# Fitting a minibinder to proteasome assembly chaperone 3

The surface this binder covers on proteasome assembly chaperone 3 is a stretch of strands and loops, with hydrophobic side chains set among polar and charged ones. The 71-residue minibinder lays two helices across it.

Target sequence: MRSAHLYAPPGRRKACGSSPDRRRRRERLLGRQGPIPAMATQAIPVSKQTREAVCGIPTEVVCTSFGATILVVVTQYGKMGTLVSVEPDAVPDGINRTSWTTKVLLGKDEPLVHISAKHLVTLVSQEAGNKAVLLAMALKDKSIEGIRRLKELIHQCRVW

Starting binder: NEQLRITRRVIQLLAGGIDDAERDLRKAQANFAAGIEPEYNAEKIAIYKGLIALLKKFKQIDEIAEVILSQ

A model of the two together, with the target as the first chain:
Amino acid sequence: MRSAHLYAPPGRRKACGSSPDRRRRRERLLGRQGPIPAMATQAIPVSKQTREAVCGIPTEVVCTSFGATILVVVTQYGKMGTLVSVEPDAVPDGINRTSWTTKVLLGKDEPLVHISAKHLVTLVSQEAGNKAVLLAMALKDKSIEGIRRLKELIHQCRVW
Amino acid sequence: NEQLRITRRVIQLLAGGIDDAERDLRKAQANFAAGIEPEYNAEKIAIYKGLIALLKKFKQIDEIAEVILSQ
């Protein structure tokens, strides 16, 4: 089976072969049958999910890597809640990043939303190599212990 | 497969955001047309159009996955 079209033949990536990492990495190494789809194939974004009670509240966390952006969803309502963009500020070379800009894209723009978003995902942006983070946040429990546990769950879903 | 399942969950969780963004876009367009805070509402229009396009891109990924899985 040449699967030239399914395997994206080695030397034939001239057709719009986009990201080499997406195209070749693990799918071939795994010897997977019927990789799906071949070329339809825009790669499905890499995601991880966990569901756990946080201080007694059913909580769902999903992280998705999405090109230059990491999407993080933290919900205790089964809905997206407030959508916040968290972007690292430009800094001179050789200086550690110490600031991020947050913008509320959907939902009520309150100071606590900006503070919570930075606490929850600044480390995500930093560890991912200064990628922007898009955060959907719907929290019933805004206690310090709840936030700390949410950060642990986000790290369990690390896709960066 | 697991990645498709999680992707569909993400789209499900974000589904209300498309409707909310479209509603907020219509509000901003109406306010802009009425001359209410025109610089602010022009900025809101641009933001909501970008957000709607992003959310529809997620939805497009799900539709492609569904077609693949249905074959």

Each trial makes one edit to the best design so far and is compared with that design. All structures and binding changes here are computational predictions, not observations.

## Charged and hydrophobic contacts

Problem: Does R9V, in helix 1, compromise predicted binding relative to the starting design?

Solution: Yes, severely. Binder R9 forms a salt bridge with target E60, despite the like charge of target R51 nearby. Valine removes that repulsion but cannot make the bridge, which may matter more. No reliable bound structure emerges.

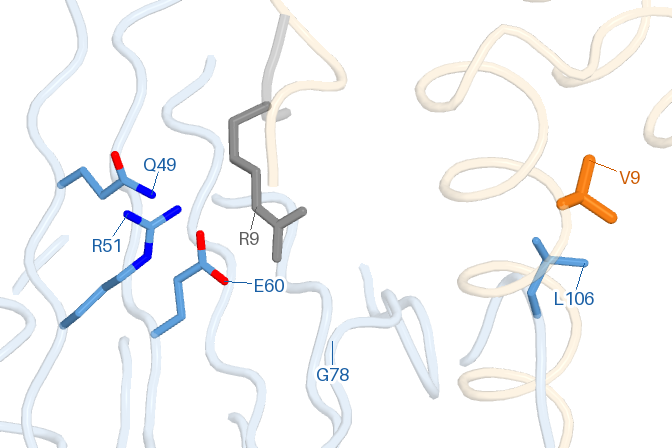
R9V on the earlier pose, with the old side chain gray, the new one orange, and target Q49, R51, E60, G78 and L106 blue. The close-ups each come from a single predicted structure, whose polar contacts are dashed; some don't hold up in repeat predictions, and the text doesn't count them.

Problem: Is the binder predicted to bind better with L51K, in helix 2?

Solution: No, far worse. Binder L51 nestles against target L83, L105 and L106. The variant cannot be placed with confidence, plausibly because burying a charge among leucines is costly.

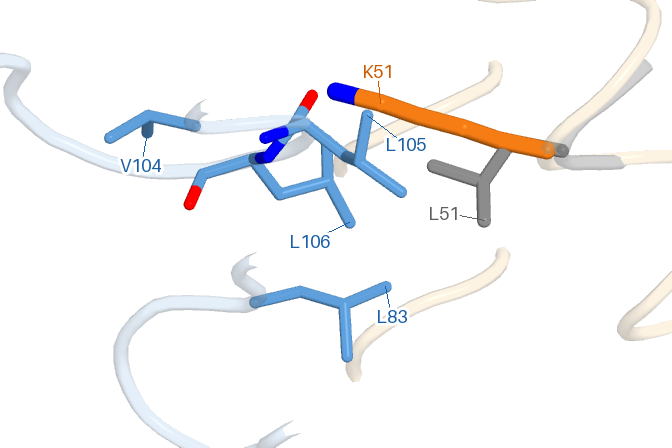
L51K on the earlier pose, with target L83, V104, L105 and L106.

Problem: Does R9G give better predicted affinity than the starting design has?

Solution: No, poorer affinity. Glycine has no side chain to pair with target E60, and the binding pose becomes uncertain. Like valine, it points to the value of arginine's reach and charge.

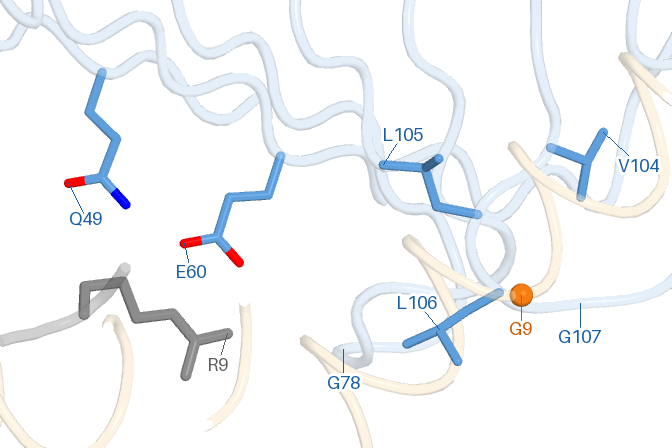
R9G on the earlier pose, with target residues including Q49, E60 and G78.

Problem: What is L14D, in helix 1, likely to do to binding?

Solution: Likely diminish it greatly. Binder L14 rests on target M80, a greasy partner that probably suits a short, charged aspartate poorly. The variant finds no dependable pose.

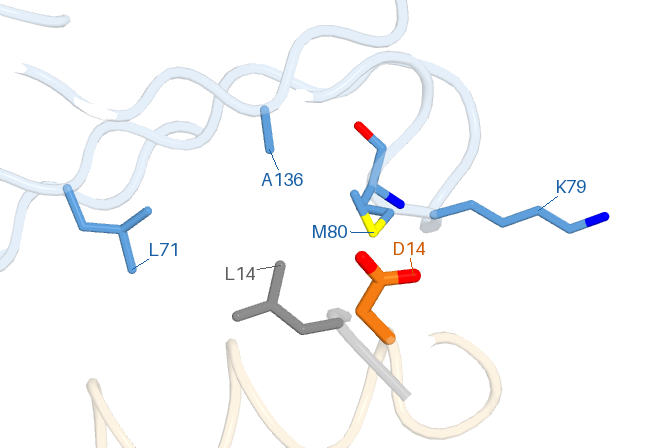
L14D on the earlier pose, with target L71, K79, M80 and A136.

## Along the second helix

Problem: Hypothetically, would K44R make binding worse or better?

Solution: Far better, in the prediction. Binder K44 has no stable partner, whereas R44 hydrogen-bonds to the backbone of target V104 and L105. Arginine's broad tip carries several donors, which may let it span both sites. Binder T7 also gains a hydrogen bond to the backbone of target P45. K44R is carried forward.

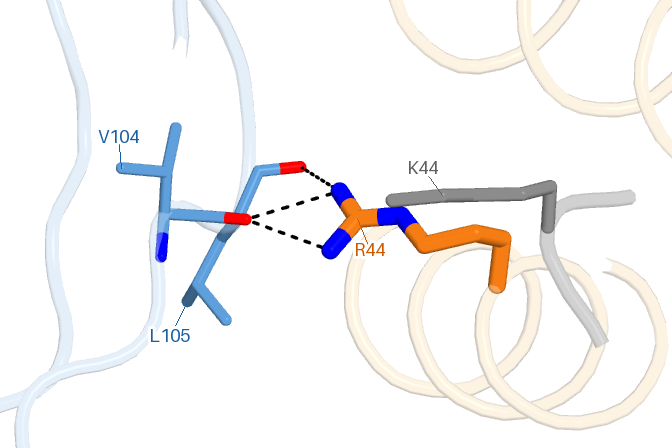
K44R with target V104 and L105.

Problem: Does F58M compromise predicted binding relative to the best design so far?

Solution: Yes, it does. Binder F58 leans against target F66, while methionine makes no lasting contact, suggesting that the aromatic ring fits better. Hydrogen bonds from binder T7 and R9 also disappear.

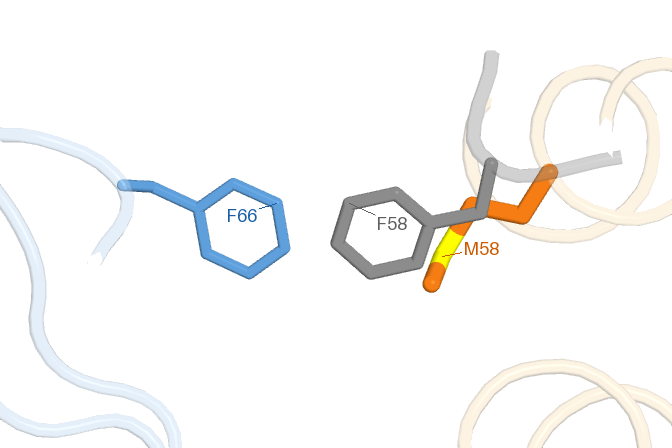
F58M with target F66.

Problem: Is the binder expected to bind better with R44Q?

Solution: No, much worse. Glutamine loses the backbone bonds to target V104 and L105, and the binder shifts. Although glutamine can donate hydrogen bonds, it may be too short to deliver them here.

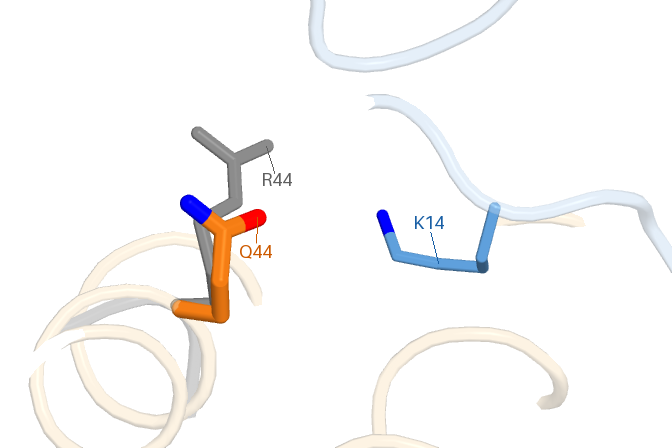
R44Q with target K14, the old binder overlaid on the new pose.

## The first helix and its neighbor across the interface

Problem: Does E2F, at the start of helix 1, give better predicted affinity?

Solution: No, far poorer affinity. Binder E2 has no consistent contact with the target, and the variant has no trustworthy pose, so the contacts do not explain the loss.

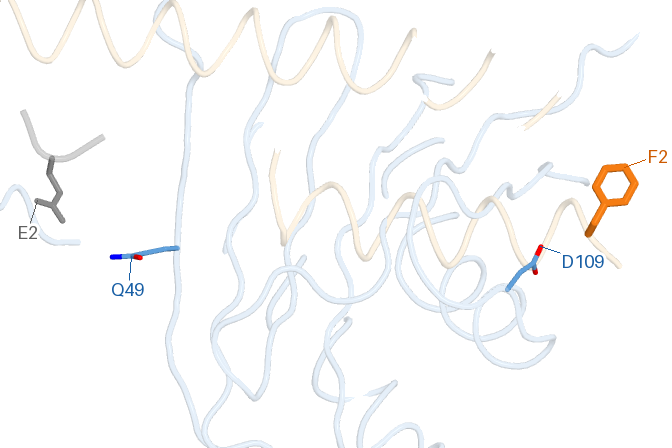
E2F on the earlier pose, with target Q49 and D109.

Problem: What is Q3F likely to do to binding?

Solution: Likely diminish it sharply. Binder Q3 touches target V46, while F3 meets target I44 in a shifted pose. Binder T7 loses its hydrogen bonds to target P45 and S47, and new contacts along helix 1 apparently do not compensate for the rearrangement.

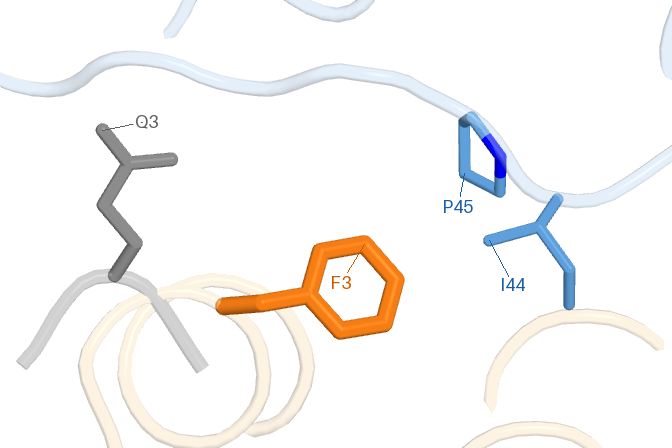
Q3F with target I44 and P45, the old binder overlaid on the new pose.

Problem: Hypothetically, would L14F make binding worse or better?

Solution: Far worse, as modelled. Binder L14 sits against target L71 and M80. Phenylalanine keeps M80 but trades L71 for target V73 and A136, while binder T7 loses its hold. The ring is suitably hydrophobic, but its bulk may disturb how the helix sits.

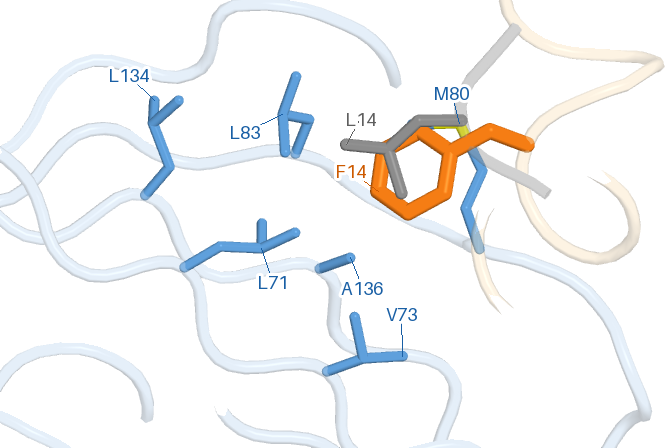
L14F with target L71, V73, M80, L83, L134 and A136.

Problem: Does R44I, over in helix 2, compromise predicted binding?

Solution: Yes, badly, and the binder's placement becomes uncertain. Isoleucine's side chain cannot replace arginine's hydrogen bonds to the backbone of target V104 and L105, a likely reason for the drop.

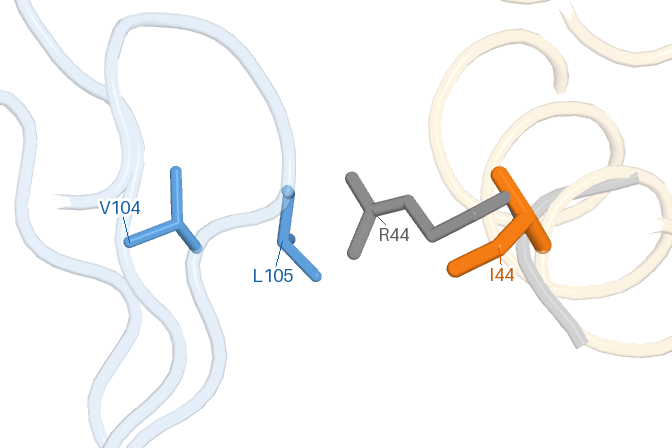
R44I on the earlier pose, with target V104 and L105.

## Around target M80 and the V104–L106 strand

Problem: Is the binder predicted to bind better with G17N, in helix 1?

Solution: No, much worse. Binder G17 only grazes target M80 and L106. Asparagine presses against both, but the pose shifts and binder D20 loses contact with target L106. Glycine's small size may be what lets the helix sit close.

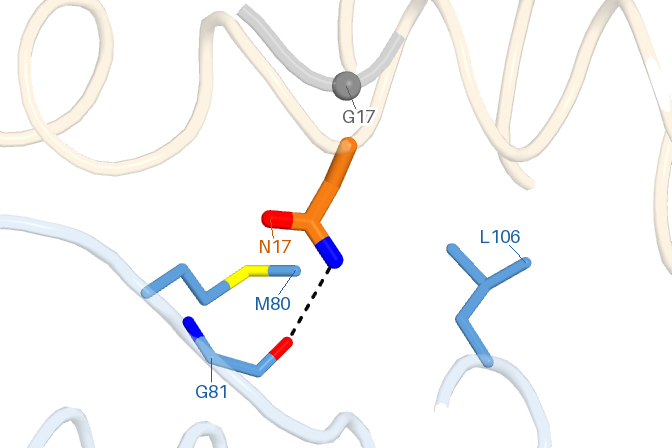
G17N with target M80, G81 and L106, the old binder overlaid on the new pose.

Problem: Does L13E, one turn earlier, give better computed affinity?

Solution: No, far poorer affinity. Binder L13 lies against target K79 and M80. Glutamate could in principle pair with the lysine, yet no convincing pose appears, suggesting that nonpolar packing matters more here.

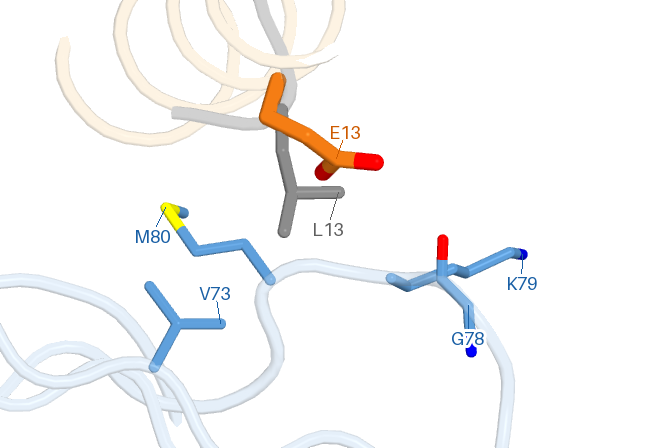
L13E on the earlier pose, with target V73, G78, K79 and M80.

Problem: What is R44Y likely to do to binding?

Solution: Likely diminish it. Tyrosine rests against target K103 instead of bonding to the backbone of target V104 and L105. In the shifted pose, binder Y48 picks up a backbone hydrogen bond to target L105, which may cushion the loss.

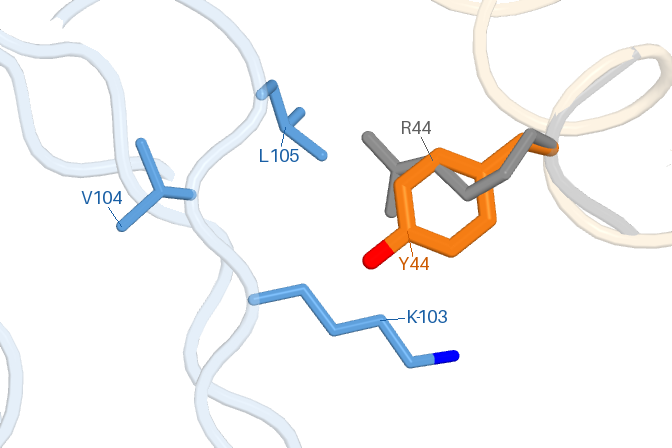
R44Y with target K103, V104 and L105, the old binder overlaid on the new pose.

Problem: Hypothetically, would R44L make binding worse or better?

Solution: Much worse, by prediction. Leucine gives up the bonds to target V104 and L105 and finds no stable partner as the binder moves. As with isoleucine, a nonpolar side chain seems a poor match for exposed backbone.

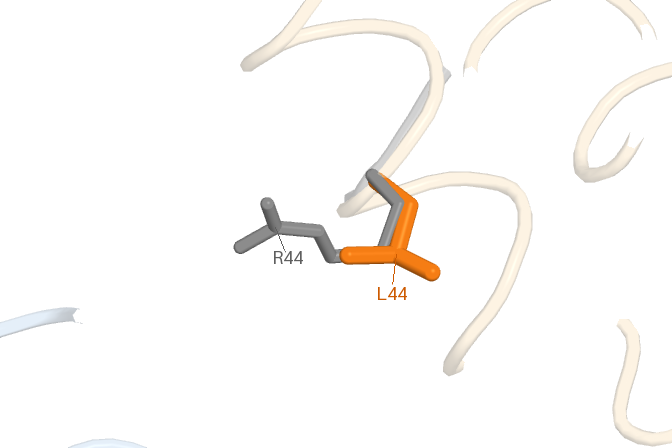
R44L, with the old binder overlaid on the new pose.

## Near target P45 and the adjoining strand

Problem: Does I61E, in helix 2, compromise predicted binding relative to the best design so far?

Solution: No, it is a large improvement. In the K44R design, binder I61 makes no persistent contact, whereas E61 settles against target P45 and F66, presumably through its nonpolar stem. The pose shifts: binder D20 gains a salt bridge with target K79, binder R9 a hydrogen bond to the backbone of target G78, and binder I6 a contact with target K48.

The benefit may come from this wider reseating. Binder T7 loses its hydrogen bonds here too, so they appear dispensable. I61E is carried forward alongside K44R.

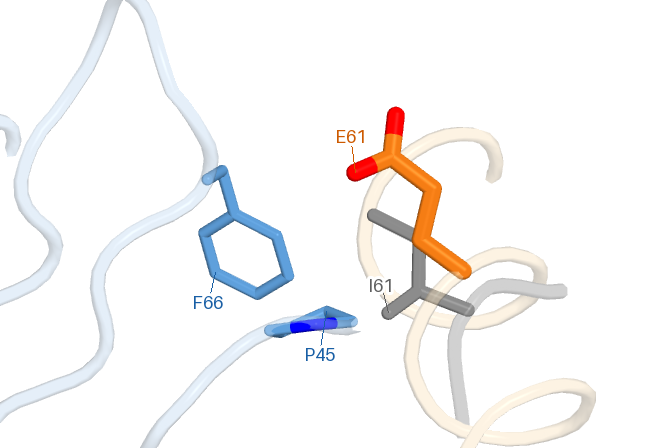
I61E with target P45 and F66, the old binder overlaid on the new pose.

Problem: Is the binder expected to bind better with I6L, in helix 1?

Solution: No, about the same. Both side chains lie along target S47, K48 and Q49, and their similar size and chemistry probably make them interchangeable, although some contacts elsewhere come and go. The edit is not kept.

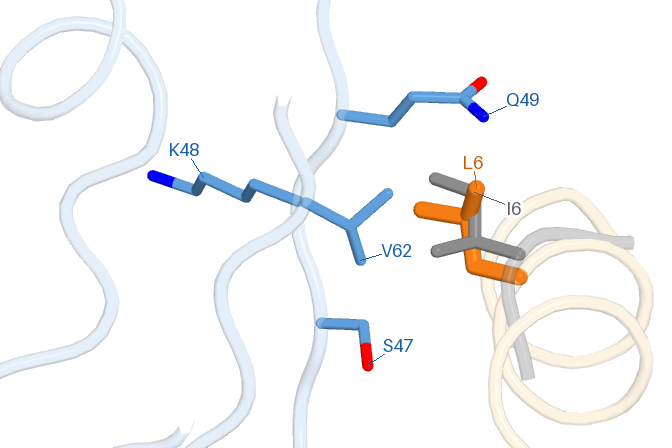
I6L with target S47, K48, Q49 and V62.

## The whole interface

The best design overall carries K44R and I61E. It is predicted to bind far better than the starting design, with a confidently modelled interface.

Final binder: NEQLRITRRVIQLLAGGIDDAERDLRKAQANFAAGIEPEYNAERIAIYKGLIALLKKFKQEDEIAEVILSQ

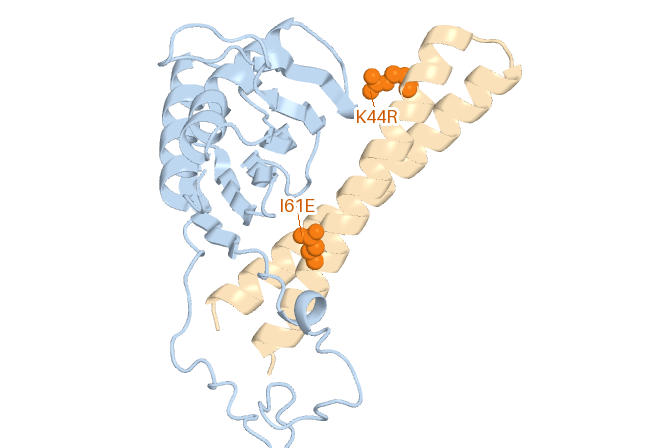
The final complex, with the target pale blue, the binder pale orange, and the side chains changed by K44R and I61E as orange spheres.

The predictions favor a hydrophobic center: binder L13 and L14 against the target's K79–M80 loop, binder L51 against target L83 and L105, and an aromatic binder F58 against target F66. Binder position 6 accepts isoleucine or leucine, while position 17 fares better as glycine than as asparagine.

Around that center, they favor specific polar contacts. Binder R9 pairs with target E60, binder D20 pairs with target K79, and binder R44 reaches the backbone of target V104 and L105, outperforming every alternative tried there. Glutamate is preferred to isoleucine at binder position 61.

They argue against giving up either arginine, putting charge at binder positions 13, 14 or 51, or placing phenylalanine at positions 2, 3 or 14. Extra contact at one residue is a poor guide unless the rest of the binder also sits well.